# An antibody Fv against a Lentinula RRM domain-containing protein

Target, an RRM domain-containing protein from Lentinula: MRSPTIGTARGKKRKLVINGVEENDVRAVQAVRIWCESFGEVKKFERRDNGSLVVDWRSKNVNDMVCRVQANVFIKGAGSVALSWIQS

Starting Fv, numbered sequentially along VH and along VL: VH: EVQLVESGGGLIQPGGSLRLSCSASEFYVFMNFMTWVRQAPGKGLEWVSIINKAGKTNYADSVKGRFSISRDDSRNTLYLQMNSLRAEDTAVYYCARLDGLYSVSPTPDASDIWGQGTMVTVSS VL: QSALTQPPSASGSPGQSVTISCTGTRSDIGESNEISWYQQHPGKAPKLIISEVSKRPSGVPARFSGSKSGNRASLTVSGLQTEDEADYYCSSLSYKLLRLVFGTGTKVTVL

Co-folded model of the target and the binder:
């Protein structure tokens, strides 16, 4: 039985949103990328037009695990950043 | 305050089982490398087990196959399941949050955090 | 696998310097930047005093310094004070191997 949740999972897939990382701060962007990869294989690491970084992992389980946080956190090499998530 | 509190230690006979718990306050266990370290009375520190942010685990050879590290993210708690206990497992067991290159903390000056330890005695 | 090798003891008078060695393999020490030092007073949990070979966490006095050459890491405590009397452990963390190893420990005595 093919899971129909793939189509609905697209609308329920959580992706991490990171704010507070300057576009031109190459070291901070790399530190954030490495931090994201410490949870699992990153599928997409993209900057939105509004300046936010959006992170999508290969395994949905990793997305679900990390996307339980909505807080300001400190990432070594990047400083203080704001974590949230979006669905769809 | 940021802290770790171990519990579940006690006296157990050889061959027995025991589960240690480690409750975290003011930080997320899953966002950190977490480890168990033990210290036999009068002896040095010995690494026991580690779990990374992705949930991958590893163990010291002396406990591999007998001990299991896990976490319950809804309870923000780390566990060490110890089976087939031996006299040489007698030690104070610490849980610790490792200050890795990319650790996440609510404050910029966070470093390694260690619990107070819980004593496990394996004796007949 | 094998513990990192430290001298079992070291001593100095107040104001002197004490250096503790930590020797391991190429993979544990020589090629690693994840080398830490811990201070442990009797009955207490270990406290991190040096990370990444030479970095001091906030609140650690400047008299503590770390370095590495080849397969040997070193902790130096300069301007030794009475409260520095403790056990000291080095460690090596491998994120790739998911492995942590401690040194054998050094008891520092302040004379």

All structures and changes in binding reported here are predictions, not measurements.

## 1. VH p.Phe30Lys

Applied to the running best, here the starting design, p.Phe30Lys is predicted to strongly disfavor binding. VH Phe30, in CDR-H1, rests against target Phe39, Met65, Val66 and Val69, a hydrophobic patch formed by helices and a loop. The mutant has no reliable pose, but an ammonium group would plausibly be costly to bury there.

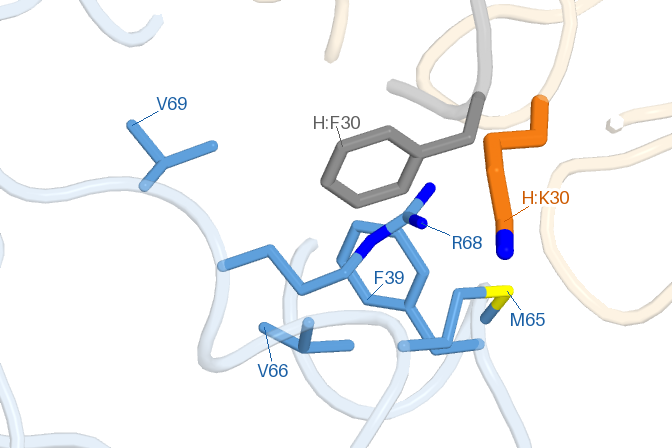
VH p.Phe30Lys beside target Phe39, Met65, Val66 and Val69, with the old side chain gray, the new one orange and target residues blue. Only one of the repeated predictions is pictured each time, with dashes for its possible hydrogen bonds; the text counts only contacts that most of the models share.

## 2. VH p.Met31Lys + p.Ser105Lys

The predicted effect of p.Met31Lys + p.Ser105Lys on binding is strongly negative. VH Met31 in CDR-H1 lies against target Trp35, Phe39 and Val69, while VH Ser105 in CDR-H3 only grazes target Phe74. The mutant cannot be placed with confidence. Both edits put charge near nonpolar side chains, and either could be responsible.

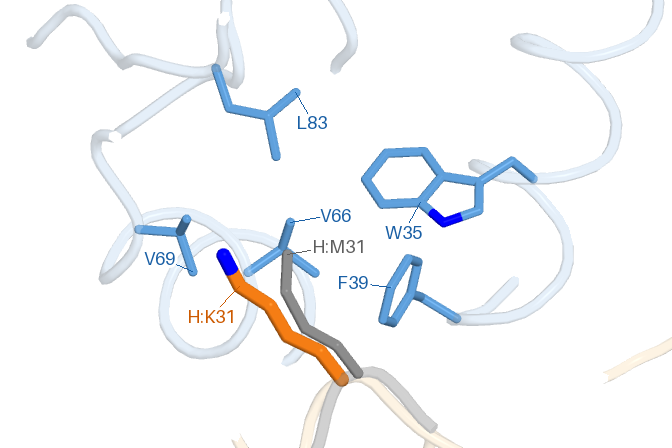
VH p.Met31Lys, laid onto the earlier design's pose, near target Trp35, Phe39 and Val69.

## 3. VH p.Tyr28Leu + p.Phe30Leu

The modelled effect of p.Tyr28Leu + p.Phe30Leu on binding, judged against the running best, is a reduction. VH Tyr28 contacts target Val69, which also touches VH Phe30. Leucines keep CDR-H1 hydrophobic but replace broad rings with smaller, branched groups that may cover less of the patch. The mutant's pose is uncertain.

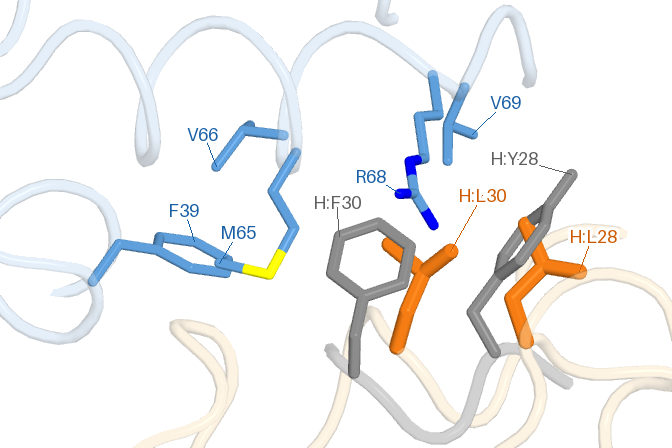
VH p.Tyr28Leu + p.Phe30Leu near target Phe39, Met65, Val66 and Val69.

## 4. VH p.Phe30Leu

For the p.Phe30Leu mutant, the interface with the target is predicted to bind worse. VH Tyr28 stays in place, yet no dependable pose emerges. Replacing the ring that meets target Phe39, Met65, Val66 and Val69 is therefore enough to cause a loss.

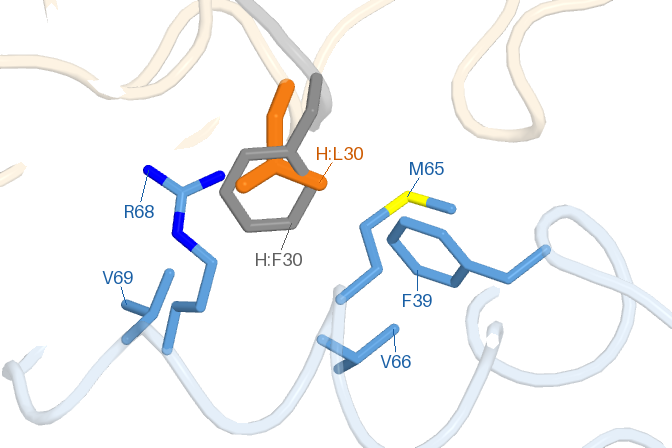
VH p.Phe30Leu near target Phe39, Met65, Val66 and Val69.

## 5. VH p.Phe30Met

The computed effect of p.Phe30Met on binding is detrimental. Methionine is flexible and nonpolar, but it too leaves the pose unresolved. Leucine and methionine cost less than lysine, suggesting that hydrophobicity helps at VH position 30 and that a flat aromatic ring fits better still. The starting design remains the running best.

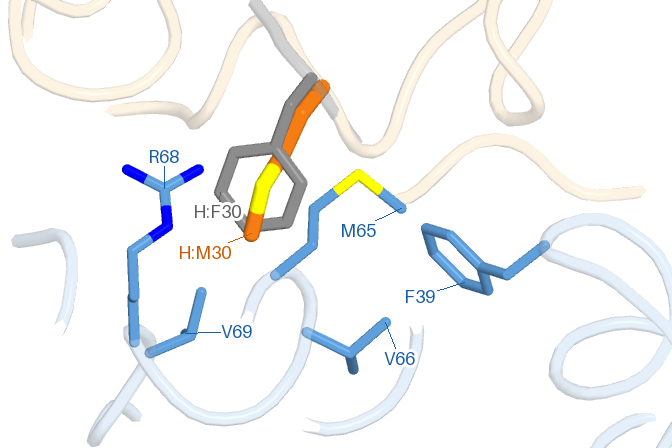
VH p.Phe30Met near target Phe39, Met65, Val66 and Val69.

## 6. VH p.Lys53Pro + p.Pro108Glu

Applied to the running best, p.Lys53Pro + p.Pro108Glu is predicted to favor binding. In CDR-H2, VH Lys53 lies against target Ser38 and Phe39 and hydrogen-bonds to the serine. Proline gives up that bond but still touches both residues, and VH Phe33 also comes against target Ser38. In CDR-H3, VH Glu108 contacts target Phe74, as the proline it replaces does.

A compact, rigid residue may suit the helix surface at position 53, although the two edits cannot be separated. Both are carried forward.

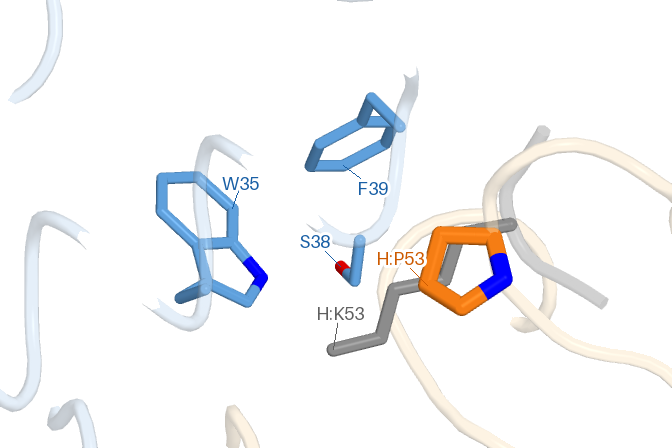
VH p.Lys53Pro beside target Trp35, Ser38 and Phe39.

## 7. VH p.Pro106Lys

The predicted effect of p.Pro106Lys on binding is strongly positive. VH Pro106 in CDR-H3 has no stable contact with the target, and the lysine only brushes target Asn72, too little to explain the gain.

Elsewhere, VH Met31 reaches target Leu83, and framework residue VH Asp73 settles against target Arg68 in a salt bridge. VH Phe30 loses target Met65, and VL Glu52 loses its salt bridge to target Lys76. Removing proline's backbone constraint may let the loop seat differently. This mutant becomes the running best.

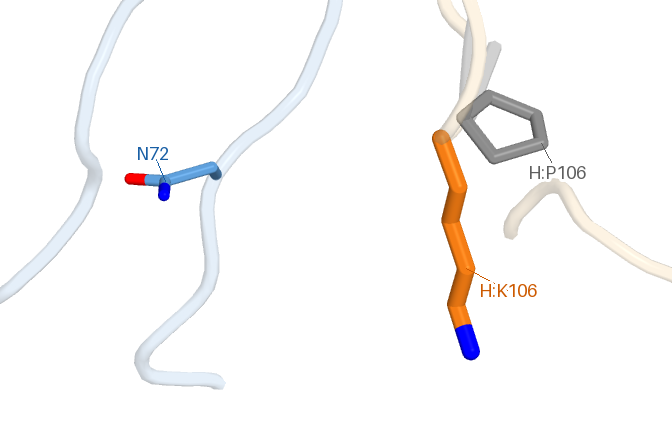
VH p.Pro106Lys near target Asn72.

## 8. VH p.Ala54Val

The modelled effect of p.Ala54Val on binding, judged against the running best, is a large reduction. VH Ala54 in CDR-H2 touches target Phe39 and makes a backbone hydrogen bond with target Ser38. Valine keeps the Phe39 contact and reaches target Val62 and Met65, but loses the bond.

VH Phe30 gains target Arg68 while losing Phe39, VH Met31 loses its hydrogen bond to target Trp35, and VH Pro53 leaves target Ser38. The branched side chain probably props the binder away from the helix.

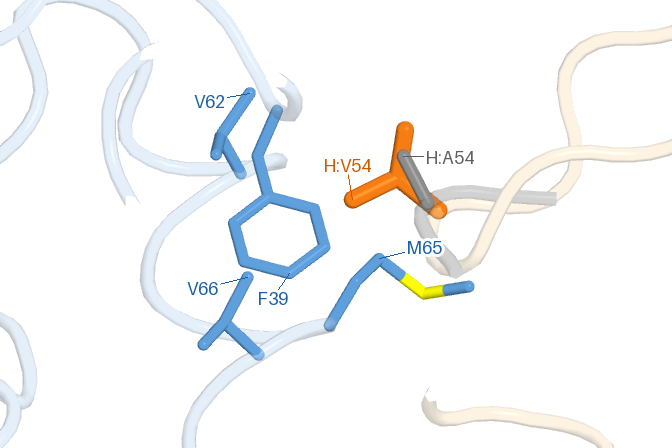
VH p.Ala54Val near target Phe39, Val62 and Met65, with the old binder laid onto the new pose.

## 9. VH p.Tyr28Gly + p.Ser103Thr

For the p.Tyr28Gly + p.Ser103Thr mutant, the interface is predicted to bind much worse. In the running best, VH Tyr28 covers target Val69 and Val73, while VH Ser103 in CDR-H3 lies against target Lys76 and hydrogen-bonds with it through the backbone. Glycine removes the ring, and threonine adds a branch that could crowd the backbone pairing. Without a trustworthy pose, both explanations stay tentative.

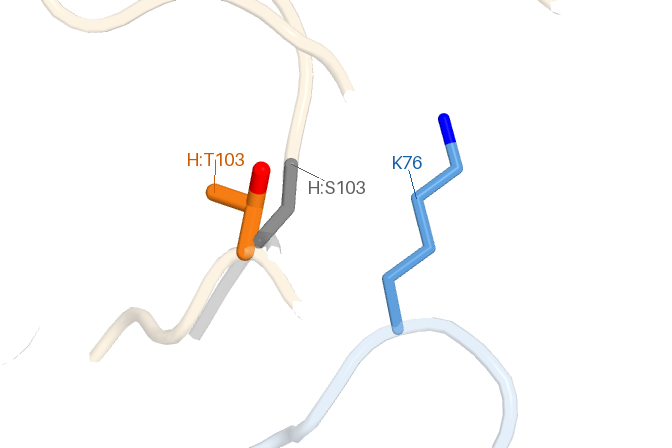
VH p.Ser103Thr beside target Lys76.

## 10. VH p.Asn52Val + p.Asp109Glu

The computed effect of p.Asn52Val + p.Asp109Glu on binding is highly detrimental. VH Asn52 in CDR-H2 skims target Ser38, whereas valine makes no lasting contact. In CDR-H3, the longer VH Glu109 turns a glancing contact with target Phe74 into a fuller one.

VH Phe30 gains target Met65, VH Met31 trades target Leu83 for Phe39, and VH Asp73 no longer rests against target Arg68. These shifts do not clearly account for so large a loss.

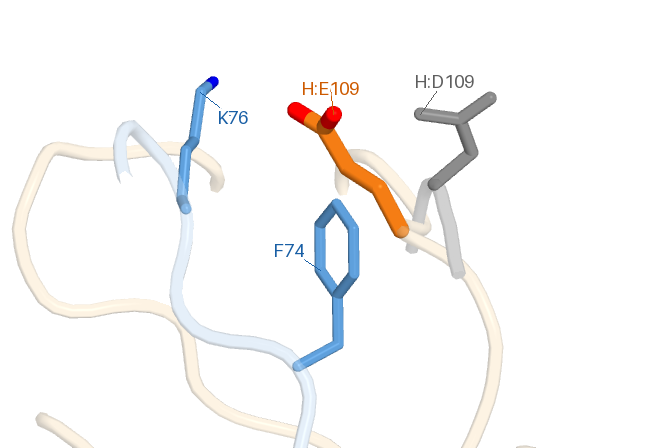
VH p.Asp109Glu near target Phe74 and Lys76.

## 11. VH p.Tyr28Glu + p.Met31Phe

Applied to the running best, p.Tyr28Glu + p.Met31Phe is predicted to strongly disfavor binding. Glutamate abandons the contacts of VH Tyr28 with target Val69 and Val73. VH Met31 touches target Trp35 and Leu83 and makes a backbone hydrogen bond to Trp35; phenylalanine lies against target Phe39 and Val69 instead.

The pose moves. VH Leu101 gains target Trp35 and takes over the backbone bond to target Lys76 from VH Ser103, while VH Tyr102 loses target Ile34 and VH Val104 loses target Trp35. Either the new charge or the rigid ring could be unsettling this hydrophobic surface.

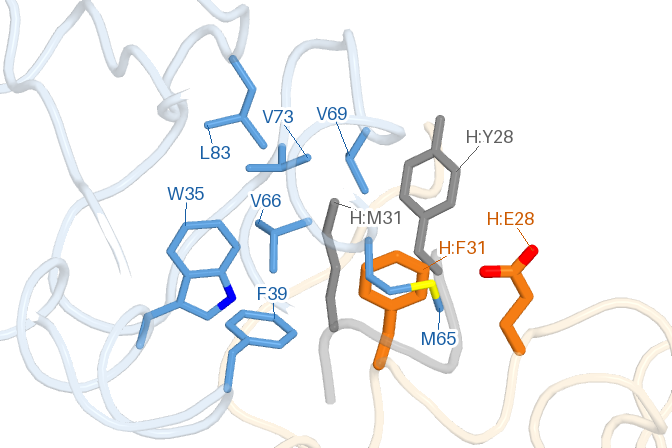
VH p.Tyr28Glu + p.Met31Phe near target Trp35, Phe39, Val69, Val73 and Leu83.

## 12. VH p.Asn52Pro + p.Gly100Asn

The predicted effect of p.Asn52Pro + p.Gly100Asn on binding is strongly negative. VH position 52 loses its faint contact with target Ser38, and position 100 in CDR-H3 grazes target Lys76 with either residue. VL Glu52 even regains its salt bridge to that lysine. The contacts do not explain the result, though both edits restrict the backbone and might strain their loops.

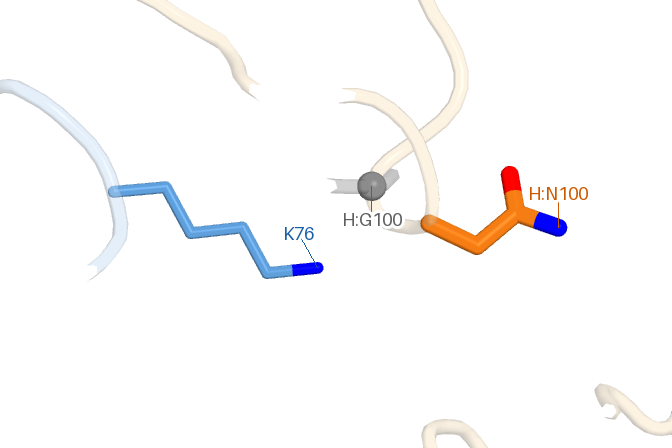
VH p.Gly100Asn near target Lys76.

## 13. VH p.Pro53Leu + p.Tyr102Leu

The modelled effect of p.Pro53Leu + p.Tyr102Leu on binding, judged against the running best, is a large reduction. VH Leu53 keeps proline's contact with target Phe39 but not with Ser38. In CDR-H3, VH Leu102 touches target Ile34, as tyrosine does. The loss may reflect a looser CDR-H2, the missing aromatic ring, or both.

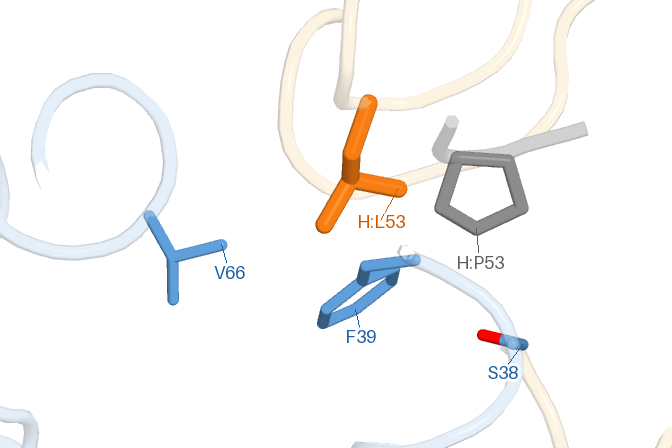
VH p.Pro53Leu near target Ser38 and Phe39.

## 14. VH p.Leu101Phe + p.Ser105Met

For the p.Leu101Phe + p.Ser105Met mutant, the interface is predicted to bind much worse. VH Leu101 in CDR-H3 brushes target Lys76, whereas phenylalanine lies against target Trp35. VH Ser105 makes a backbone hydrogen bond with target Phe74, on a strand; methionine loses it and only skims target Asn72.

VH Phe30 gains target Met65 and Val66, and VH Met31 gains target Phe39, while VH Asp73 eases off target Arg68. The added hydrophobic contact apparently cannot make up for a disturbed CDR-H3.

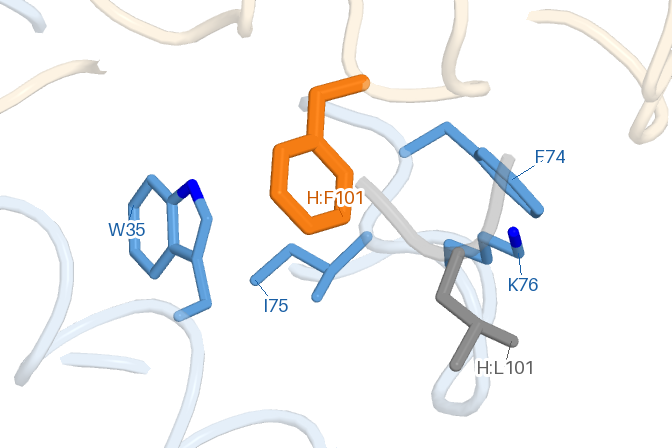
VH p.Leu101Phe near target Trp35 and Lys76, with the old binder laid onto the new pose.

## 15. VH p.Ser105Phe

The computed effect of p.Ser105Phe on binding is detrimental. VH Phe105 keeps the backbone bond to target Phe74 and adds side-chain contact with it. VH Met31 also gains target Phe39, and VL Glu52 pairs with target Lys76. These gains leave the loss unexplained, but lysine and methionine here also appear in weaker mutants, consistent with a preference for a small residue.

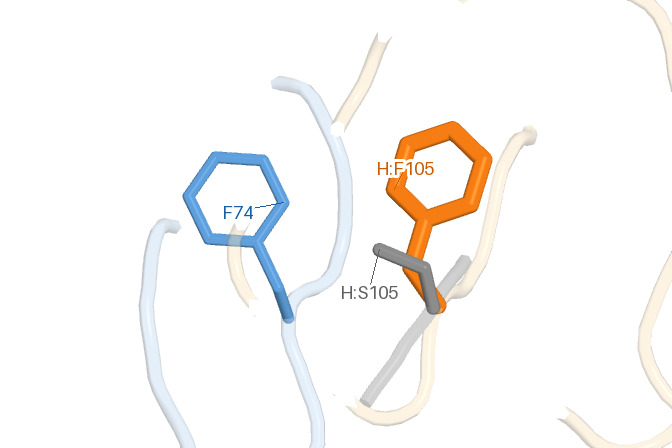
VH p.Ser105Phe beside target Phe74.

## 16. VH p.Asn52Ser + p.Tyr102Phe

Applied to the running best, p.Asn52Ser + p.Tyr102Phe is predicted to strongly favor binding. VH Ser52 gives up asparagine's light contact with target Ser38. Without its hydroxyl, the ring at VH position 102 moves from target Ile34 to Trp35 and Ser38 on the same helix. VL Glu52 regains its salt bridge to target Lys76, and VH Phe33 leaves target Ser38.

Phenylalanine may sit more easily against tryptophan, and serine may suit CDR-H2 in a way valine and proline do not. Neither edit is tested alone, and both are carried forward.

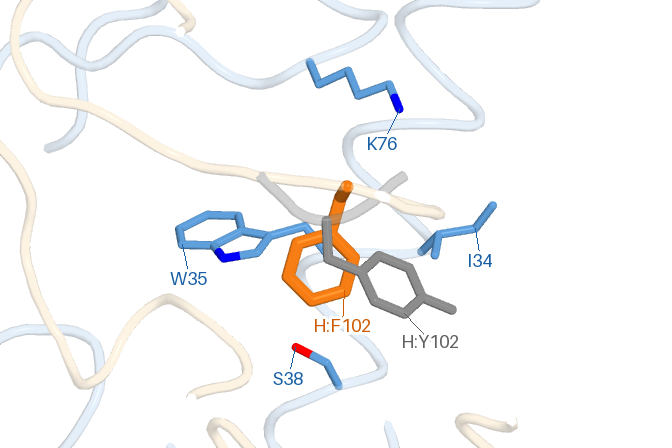
VH p.Tyr102Phe near target Ile34, Trp35 and Ser38.

## 17. VH p.Asp99Tyr + p.Leu101Ile

The predicted effect of p.Asp99Tyr + p.Leu101Ile on binding is strongly negative. VH Asp99 in CDR-H3 forms a salt bridge with target Lys76, which tyrosine replaces with uncharged contact. VH Leu101 now rests on target Ile34, as does isoleucine. New contacts from VH Phe30, Met31 and Phe33 to target Met65, Phe39 and Ser38, respectively, do not compensate. The lost charge pair is a likely cause, though isoleucine's branching may contribute.

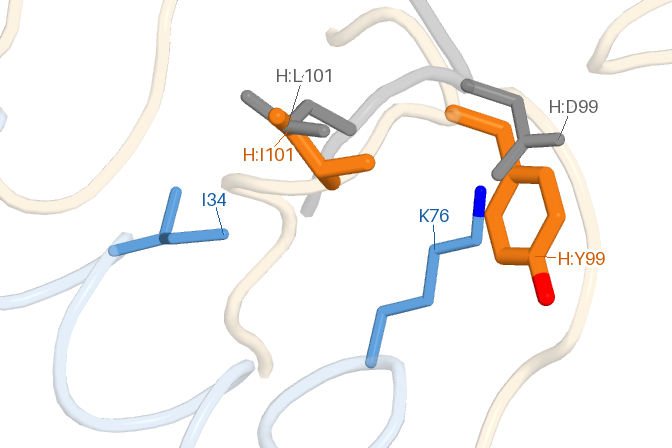
VH p.Asp99Tyr + p.Leu101Ile near target Ile34 and Lys76.

## The best design and what the target wants

Mutant 16 is the best overall, with a confidently modelled interface and much better predicted binding than the start. It carries VH p.Asn52Ser + p.Lys53Pro + p.Tyr102Phe + p.Pro106Lys + p.Pro108Glu.

Its sequence: VH: EVQLVESGGGLIQPGGSLRLSCSASEFYVFMNFMTWVRQAPGKGLEWVSIISPAGKTNYADSVKGRFSISRDDSRNTLYLQMNSLRAEDTAVYYCARLDGLFSVSKTEDASDIWGQGTMVTVSS VL: QSALTQPPSASGSPGQSVTISCTGTRSDIGESNEISWYQQHPGKAPKLIISEVSKRPSGVPARFSGSKSGNRASLTVSGLQTEDEADYYCSSLSYKLLRLVFGTGTKVTVL

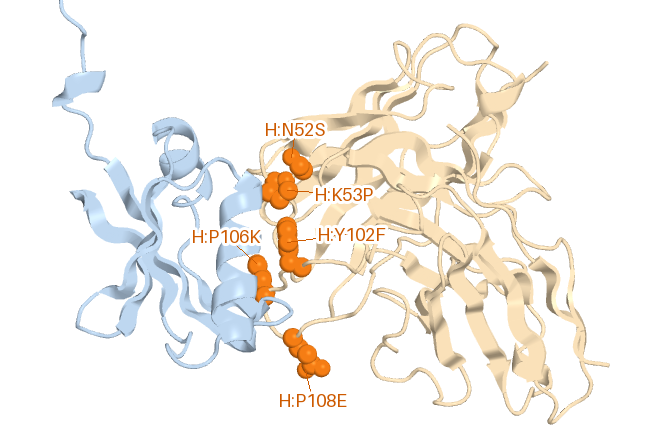
The final complex, with the target pale blue, the binder pale orange and side chains that differ from the start as orange spheres.

The predictions favor hydrophobic cover from CDR-H1. The clearest preference is for VH Phe30 against target Phe39 and Val69. It is flanked by VH Tyr28 on target Val69 and Ala71, and VH Met31 on target Trp35 and Leu83, both replaced only in paired edits.

Along the target helix bearing Ser38 and Phe39, they favor compact VH Pro53 and Ala54, with the alanine's backbone bond intact, and serine next door at position 52. In CDR-H3, nonpolar VH Leu101 meets target Ile34, VH Phe102 meets target Trp35 and Ser38, and VH Val104 meets target Trp35, Val73 and Ile75. Small VH Gly100 and Ser103 bond through their backbones to target Lys76, as VH Ser105 does to target Phe74. Lysine is preferred over proline at VH position 106, probably through an indirect effect on the loop.

The favored design also answers the target's basic residues with acids: VH Asp99 and VL Glu52 for target Lys76, and VH Asp73 for target Arg68. The predictions argue against charge in the CDR-H1 patch, losing the ring at VH position 30, and extra bulk at VH positions 54 and 105, even when that bulk adds contacts.